# Design review: a minibinder against the addiction module toxin RelE

The target is the addiction module toxin RelE from unclassified Bacteroidota, possibly a single domain of the protein.

Target sequence: MNYFVTLRVFKTFKKVTYYTFLKENDAYTEADKFFNKCLTNDKISEQTDELVEWIRLIGEKYGAKERYFRFENEAGALPPKFVENNQLRLYIYRVNEGIVILSNGGIKTKQTAQECPNVKAHFRFADKMSKQLNALMGERRDKNKWKHNHQHRGDRINRLIQ

Starting minibinder: MSVREPTDAERAIFLVALAFASAEFGIDAFDDDVSVDPEVYEEDGSMEVTIESGGETYRFTAEN

Here is the predicted structure of the unmutated complex.
């Protein structure tokens, strides 16, 4: 059974390009699903506006530096840790200072994401995926796999050589 | 014959595809039985990473 996932540009700013996932057979990207939840809830409109402004500021002005995110275990999220009284958690993967992948999230109503039904599944996936990303980035494992597969794929490797 | 280095964006997409496959499907991209094939389409800059594991084909794309 084939599975198809698309990384789609969510928004390109001066310093950061944000991507998100479109899963096969979904009408909405993961970030769209998250913002649809937030924008249809008037009780969190100020928190939503604050989160959107941080996405813009990081993207346009600051870059995706680690200090502009919050972490629970290895899972990264927005808004930044220093933003108080915001219950929203939009899970993210910070590949470098110019590339961030937006996932899904929710309204965190418990002290930990693991205890909160609204975010638990999103947190667990973000944590699991972040562990994989961190391992891959630590020792150039992706470069070895990139070279190995290209050398075995003649015609496709030639499209990347030159 | 040398393989060109990926751009920062291509490397990021490749990393994300491998991490996603591991997190979602438990696929170890470094397993000898797993095939990973990144392809960049120069006409529009889109990228596709095809992973074959356990008789299944998984496709990850990045749109420009």
């Amino acid at each position: 059974m084939n599975y198809f996932v698309t990384l789609r540009v969510f928004k390109t700013f001066k310093k950061v390009t944000y991507y998100t996932f479109l899963k096969e057979n979904d009408a909405y990207t993961e970030a769209d699903k998250f913002f649809n939840k937030c924008l249809t809830n008037d009780k969190i409109s100020e928190q939503t506006d604050e989160l959107v402004e941080w996405i813009r500021l990081i993207g346009e002005k600051y870059g995706a530096k680690e200090r502009y995110f919050r972490f629970e275990n290895e899972a990264g999220a927005l808004p930044p840790k220093f933003v108080e009284n915001n219950q929203l958690r939009l899970y993210i993967y910070r590949v470098n200072e110019g590339i961030v992948i937006l996932s899904n999230g929710g309204i965190k109503t418990k002290q930990t994401a693991q205890e909160c039904p609204n975010v638990k599944a999103h947190f667990r996936f973000a944590d699991k995926m972040s562990k994989q990303l961190n391992a891959l980035m630590g020792e150039r494992r992706d470069k070895n796999k990139w070279k190995h597969n290209h050398q075995h794929r003649g015609d496709r490797i030639n499209r990347l050589i030159q | 014959m040398s393989v060109r280095e990926p751009t920062d964006a291509e490397r990021a997409i490749f990393l994300v595809a491998l991490a996603f496959a591991s997190a979602e499907f438990g696929i170890d991209a470094f397993d000898d039985d797993v095939s990973v094939d990144p392809e960049v389409y120069e006409e529009d800059g889109s990228m596709e990473v095809t992973i074959e594991s356990g008789g299944e084909t998984y496709r990850f794309t990045a749109e420009n």

All structures and outcomes described here were predicted by a model; none was measured in an experiment.

## Round 1: P6M and V40E

The P6M/V40E variant was predicted to lose affinity. The binder's loop residue Pro6 had rested against target Trp146, whereas Met6 lay against target Leu160. Binder Val40, on the first strand, had grazed that leucine, and Glu40 found no lasting partner. The binder also shifted, losing the salt bridge from its Arg11 to target Asp142. Neither substitution could be blamed individually, and the baseline stood.

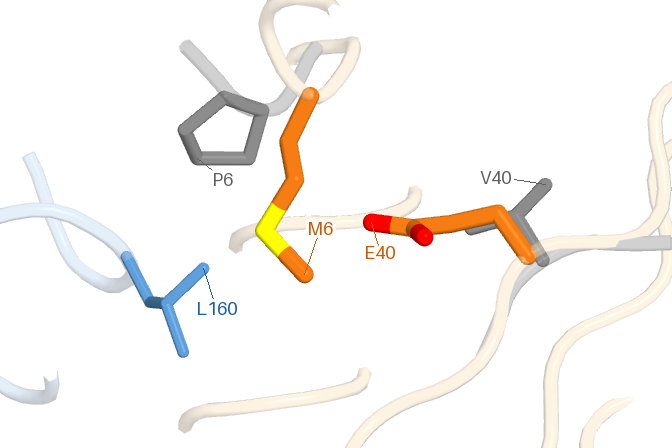
P6M and V40E near target Leu160, with the old binder overlaid on the new pose, old side chains in gray, new ones in orange and target residues in blue. Here and below, any dashes link polar atoms that lie close in one sampled model; a bond that most other predictions lack is treated as absent in the text.

## Round 2: E63K

Judged against the baseline, E63K conferred diminished predicted binding and was dropped. Just past the binder's third strand, Lys63 preserved the backbone hydrogen bond to target Leu7 but lost the salt bridge Glu63 had made with target Arg8. Replacing an attractive charge with a repulsive one was the likely cost.

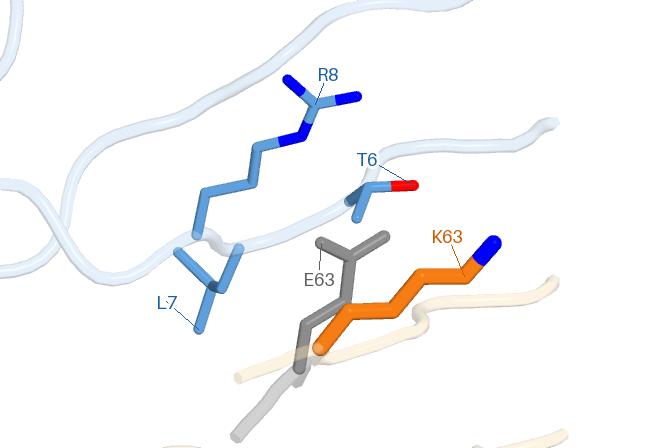
E63K with target Thr6, Leu7 and Arg8.

## Round 3: E39R

Carrying E39R, the binder was predicted to bind better than the baseline. Glu39, on its first strand, had formed a salt bridge with target Arg156, while Arg39 made no persistent contact, so local chemistry did not explain the gain.

The binder settled differently, however. Its Arg4 and Pro6 left target Trp146, its Asp8 paired with target Arg140, and its Arg11 exchanged target Asp142 for Arg159 and Gln162. The benefit may have come from this rearrangement around the target's C-terminal end. E39R was carried forward in the new baseline.

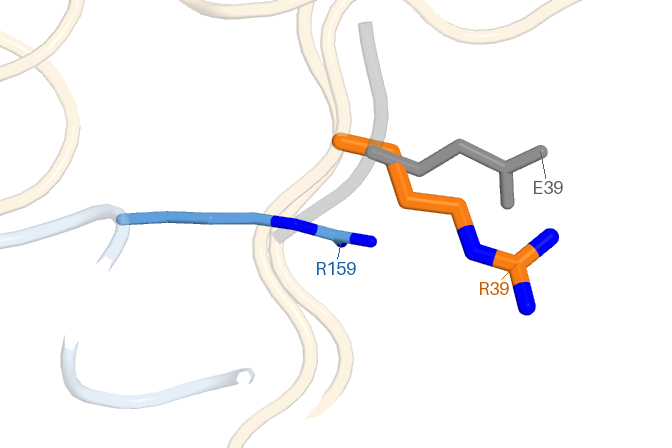
E39R near target Arg159, with the old binder overlaid on the new pose.

## Round 4: E56D

The E56D variant showed essentially unchanged predicted binding and was not kept. Neither Glu56 nor the shorter Asp56, on the binder's third strand near the target's N-terminus, held a consistent contact. Shortening the side chain therefore seemed to sacrifice little.

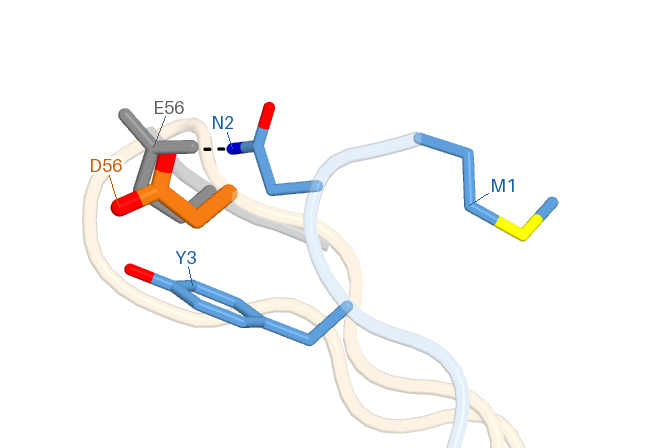
E56D with target Met1, Asn2 and Tyr3.

## Round 5: A19V

A19V was a predicted loss for binding and was discarded. Ala19, in the binder's helix, nestled against target Met129, Gln132 and Leu133, and Val19 met the same residues. Nearby hydrophobic contacts appeared, but binder Asp8 and Arg11 lost polar links to target Arg140 and Arg159. Valine is bulkier and less suited to a helix than alanine, so it may have disturbed a close fit.

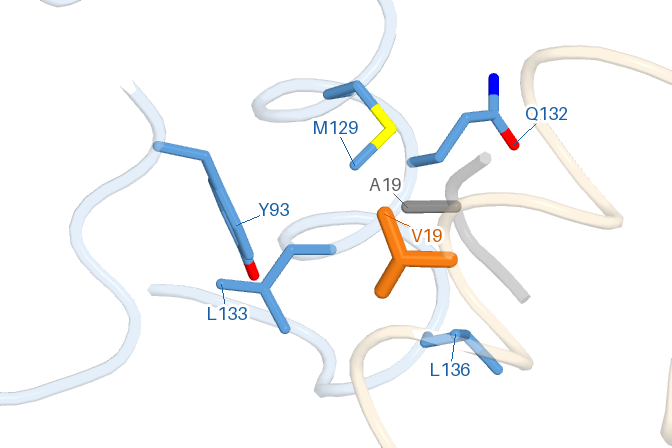
A19V with target Tyr93, Met129, Gln132, Leu133 and Leu136.

## Round 6: R59H

According to the prediction, R59H made the binder no better or worse at holding the target. Arg59, on the binder's third strand, had only brushed the target's N-terminal strand. His59 hydrogen-bonded to target Asn2, lay against Phe4 and made backbone bonds with Tyr3 and Val5. These closer contacts brought no net benefit, and the baseline stayed.

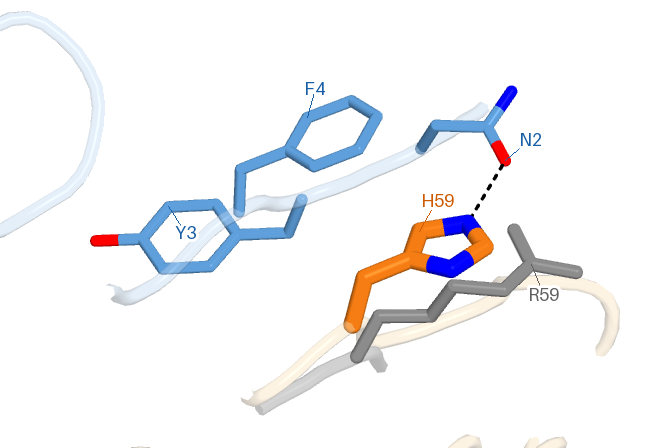
R59H with target Asn2, Tyr3 and Phe4.

## Round 7: A23V

The A23V variant was predicted to keep its affinity and was not adopted. Like Ala23 in the binder's helix, Val23 touched target Phe125, Lys128 and Met129. It also reached target Gln132 but lost a backbone hydrogen bond to Lys128. This site apparently had more room for a branched side chain than binder position 19, one turn earlier.

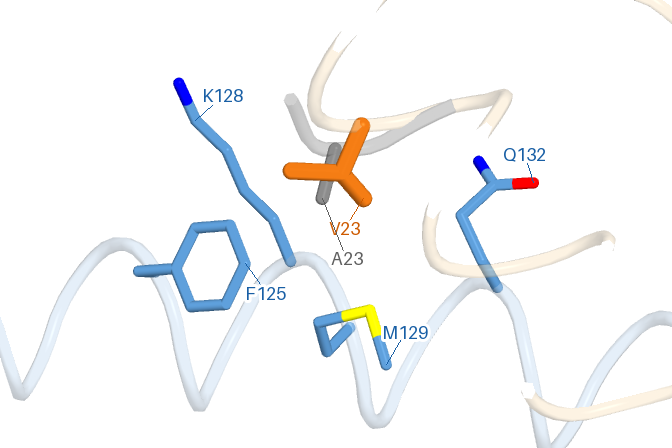
A23V with target Phe125, Lys128, Met129 and Gln132.

## Round 8: D8R

Relative to the baseline, D8R conferred no real change in predicted binding and was set aside. Early in the binder's helix, it replaced a salt bridge to target Arg140 with a like-charged pair. Binder Asp37 also lost its bridge to target Arg159. Either these bridges contributed little, or new contacts, such as binder Phe60 with target Phe21, compensated.

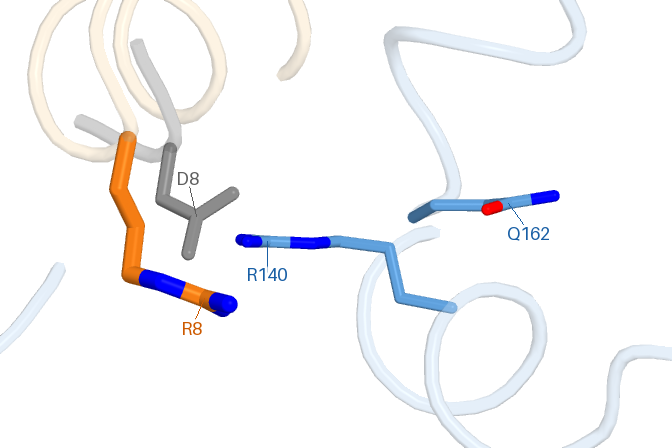
D8R with target Arg140 and Gln162.

## Round 9: F30M

With F30M, the binder was expected to bind like the baseline, which was retained. Phe30, in the loop after the binder's helix, had contacted target Leu136, Trp146 and His150, with a backbone hydrogen bond to Arg153. Met30 lay against target Arg153 and Ile157 instead. A flexible hydrophobic side chain seemed able to stand in for the ring.

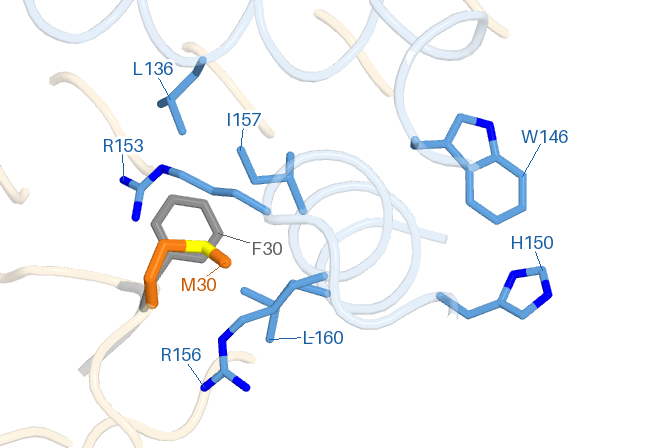
F30M with target Leu136, Trp146, His150, Arg153, Arg156, Ile157 and Leu160.

## Round 10: P6K

The P6K variant showed poorer predicted binding and was dropped. The binder's Pro6 now only skimmed target Arg159, whereas Lys6 hydrogen-bonded to the backbones of target Leu160 and Gln162. Elsewhere, binder Leu15 lost target Met137, and binder Asp8 lost target Arg140. Both variants lacking Pro6 had fared worse, suggesting that its rigidity helped organize the loop before the helix, although round 1 also included V40E.

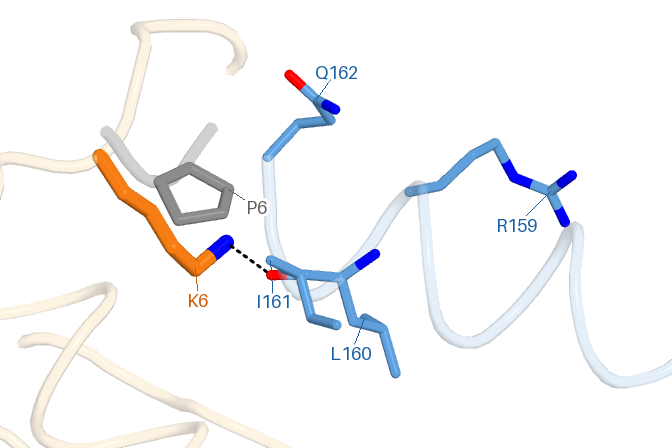
P6K with target Arg159, Leu160, Ile161 and Gln162.

## Round 11: D8L and E56T

Together, D8L and E56T were a non-event for predicted binding, and neither was kept. In the binder's helix, Leu8 gave up the salt bridge to target Arg140 and made only glancing contact there. On its third strand, Thr56 gained contact with target Met1 and Tyr3. The effects could have cancelled, but rounds 4 and 8 suggested that both positions were simply tolerant.

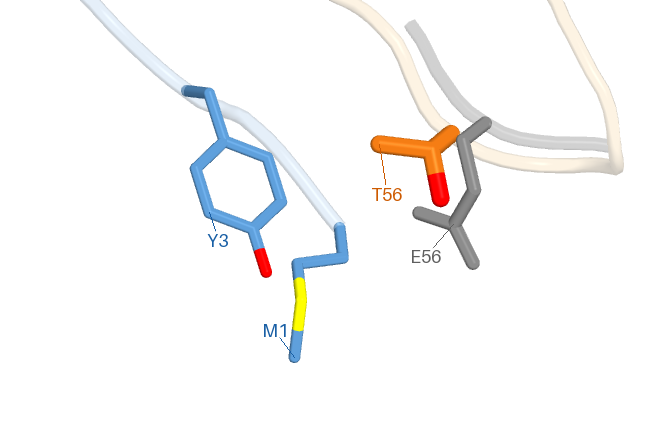
E56T with target Met1 and Tyr3.

## Round 12: R11K

In the prediction, R11K left the binder about as good at holding the target, and the baseline stood. The helix residue Arg11 had hydrogen-bonded to the backbones of target Arg159 and Gln162 while sitting near the like charge of Arg140. Lys11 kept those bonds and no longer crowded that arginine. The guanidinium group thus appeared dispensable.

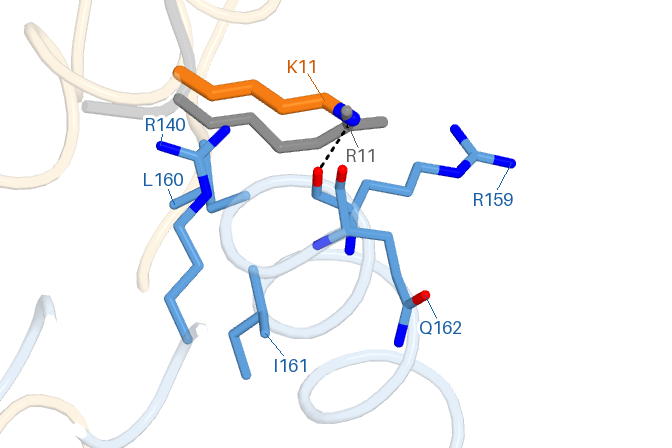
R11K with target Arg140, Arg159, Leu160, Ile161 and Gln162.

## Round 13: L18F and R59E

The L18F/R59E variant lost affinity in the prediction and was discarded. Leu18, in the binder's helix, had touched target Leu160, and Phe18 also reached Leu136 and Ile157. Binder Glu59 lay against target Met1 and Phe4, with backbone bonds to Tyr3 and Val5. These added contacts did not explain the decline, which could not be assigned to either substitution.

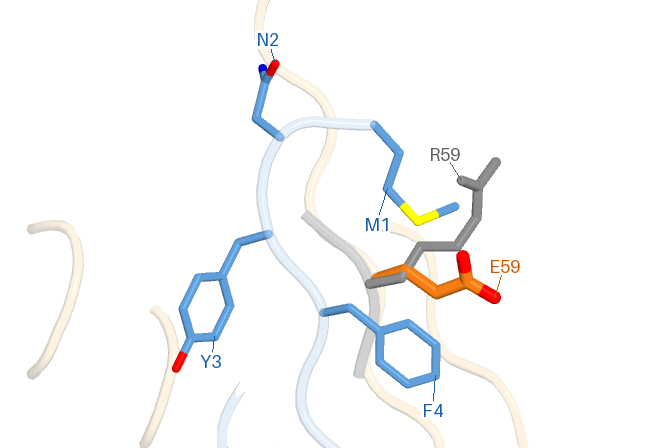
R59E with target Met1, Asn2, Tyr3 and Phe4.

## Round 14: R11Y and V34W

Judged against the baseline, R11Y with V34W diminished predicted binding, so neither was retained. Binder Tyr11 lay against target Arg140 and Trp146, abandoning the hydrogen bonds Arg11 had made. In the binder's loop, Trp34 met target His150 but lost the backbone bond from Val34 to target Arg153. Binder Phe14 and Pro38 also lost target Leu160. One or both bulky rings may have displaced the target's C-terminal segment.

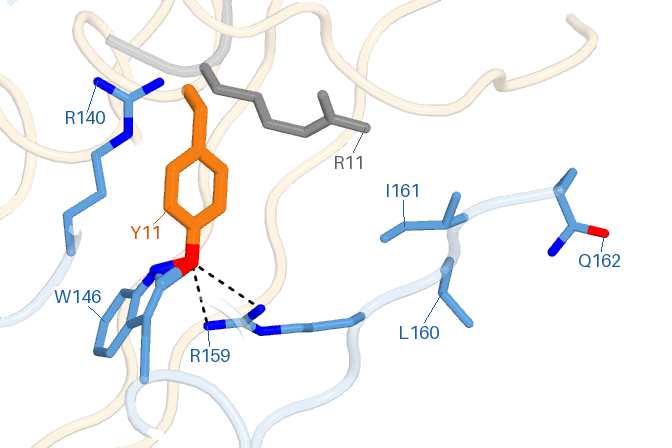
R11Y with target Arg140, Trp146, Arg159, Leu160, Ile161 and Gln162.

## Round 15: R11I

Carrying R11I, the binder was predicted to bind much as the baseline did, and the substitution was not adopted. Binder Ile11 still touched target Arg140 and Leu160 but made none of arginine's hydrogen bonds. Neither those bonds nor the positive charge seemed necessary, so their loss alone was unlikely to explain round 14.

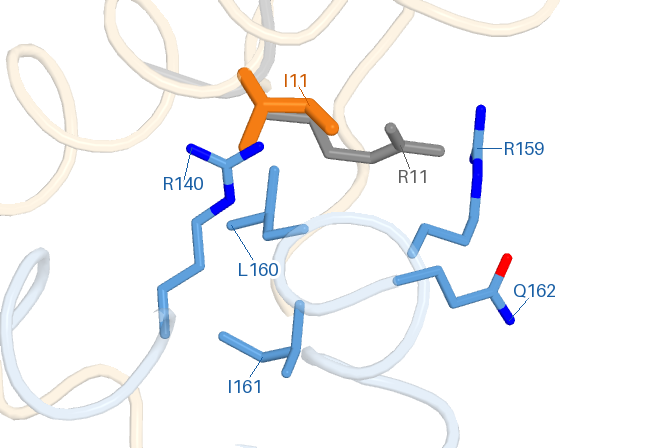
R11I with target Arg140, Arg159, Leu160, Ile161 and Gln162.

## Round 16: A9N and A17F

The A9N/A17F variant showed better predicted binding. Both positions lay in the binder's helix. Ala9 had scarcely reached target Ile99, whereas Asn9 rested against it and hydrogen-bonded to target Asn96. Ala17 had had no regular partner, whereas Phe17 met Leu7 and Phe21 on the target's sheet.

Binder Arg11 and Phe14 also gained contact with target Ile161, while the salt bridges from binder Asp8 and Asp37 disappeared. Covering more hydrophobic surface and adding a polar anchor plausibly both helped, but neither was tested alone. Both joined E39R in the baseline.

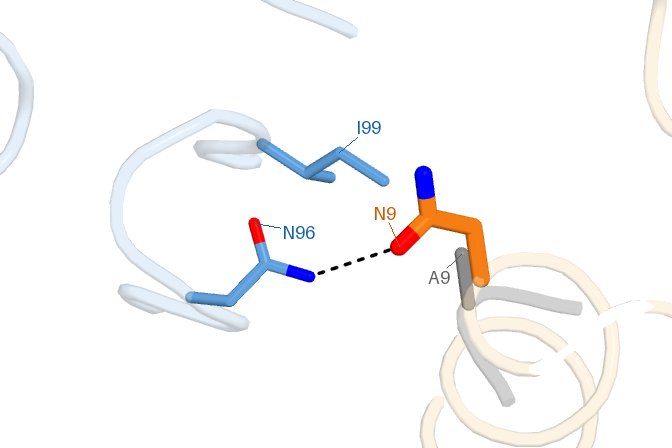
A9N with target Asn96 and Ile99.

## Round 17: L18S

L18S amounted to a predicted loss for binding and was dropped. The binder's Leu18 had lightly touched target Leu136 and Ile157, and Ser18 only grazed Leu136. Binder Glu63 also lost its backbone bond to target Leu7. So small a local change explained little. Leucine may have supported the binder's own helix and packing, which would also fit the decline in round 13, though R59E confounded that result.

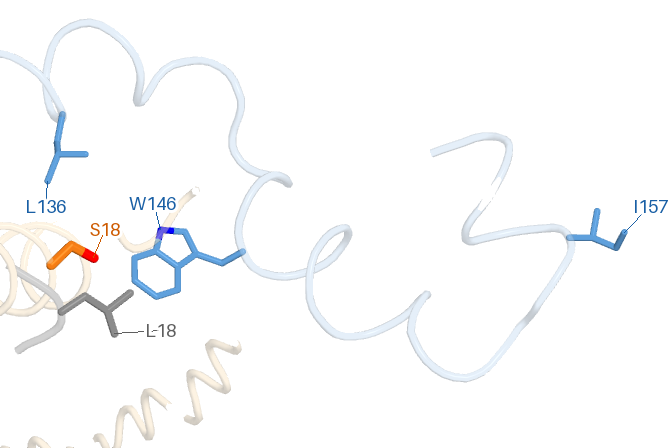
L18S with target Leu136, Trp146 and Ile157.

## The best design

The best design came from round 16 and carried A9N, A17F and E39R. It was predicted to bind far better than the starting design, and its interface was modelled with confidence.

Final sequence: MSVREPTDNERAIFLVFLAFASAEFGIDAFDDDVSVDPRVYEEDGSMEVTIESGGETYRFTAEN

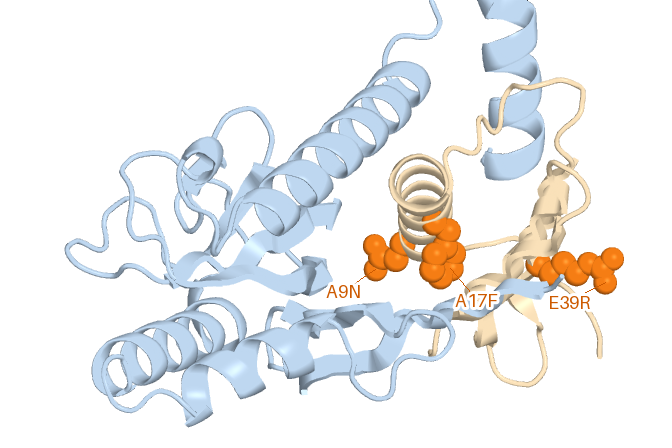
The whole final complex, with the target in pale blue, the binder in pale orange and side chains that differ from the start as orange spheres.

## What the predictions favor against this target

The predictions favored a hydrophobic helix laid across the target's sheet and helices. Binder Ile13, Val16, Phe17 and Phe20 together covered target Val5, Leu7, Phe21, Phe125, Met129 and Leu133. Binder Phe14, Leu15 and Phe30 engaged a patch including target Leu136, Met137, Ile157, Leu160 and Ile161. Of these binder positions, only 17 and 30 were varied. Small alanine was preferred at binder position 19, whereas position 23 accepted valine. Polar side chains suited the margins, where binder Asn9, Ser22 and Glu24 met target Asn96, Gln132 and Lys23, respectively.

The other main element was an edge strand, with binder residues 57, 59, 61 and 63 pairing through their backbones with the target from Met1 to Leu7. Glutamate was favored over lysine at binder position 63, beside target Arg8. Arginine was favored over glutamate at binder position 39, apparently indirectly.

Binder positions 8, 11, 30, 56 and 59 tolerated some change without predicted gain. The predictions argued against replacing the binder's Pro6 or Leu18, enlarging its Ala19, or placing bulky aromatics at its positions 11 and 34 together. Added contacts alone were a poor guide, since several variants gained them without any improvement in predicted binding.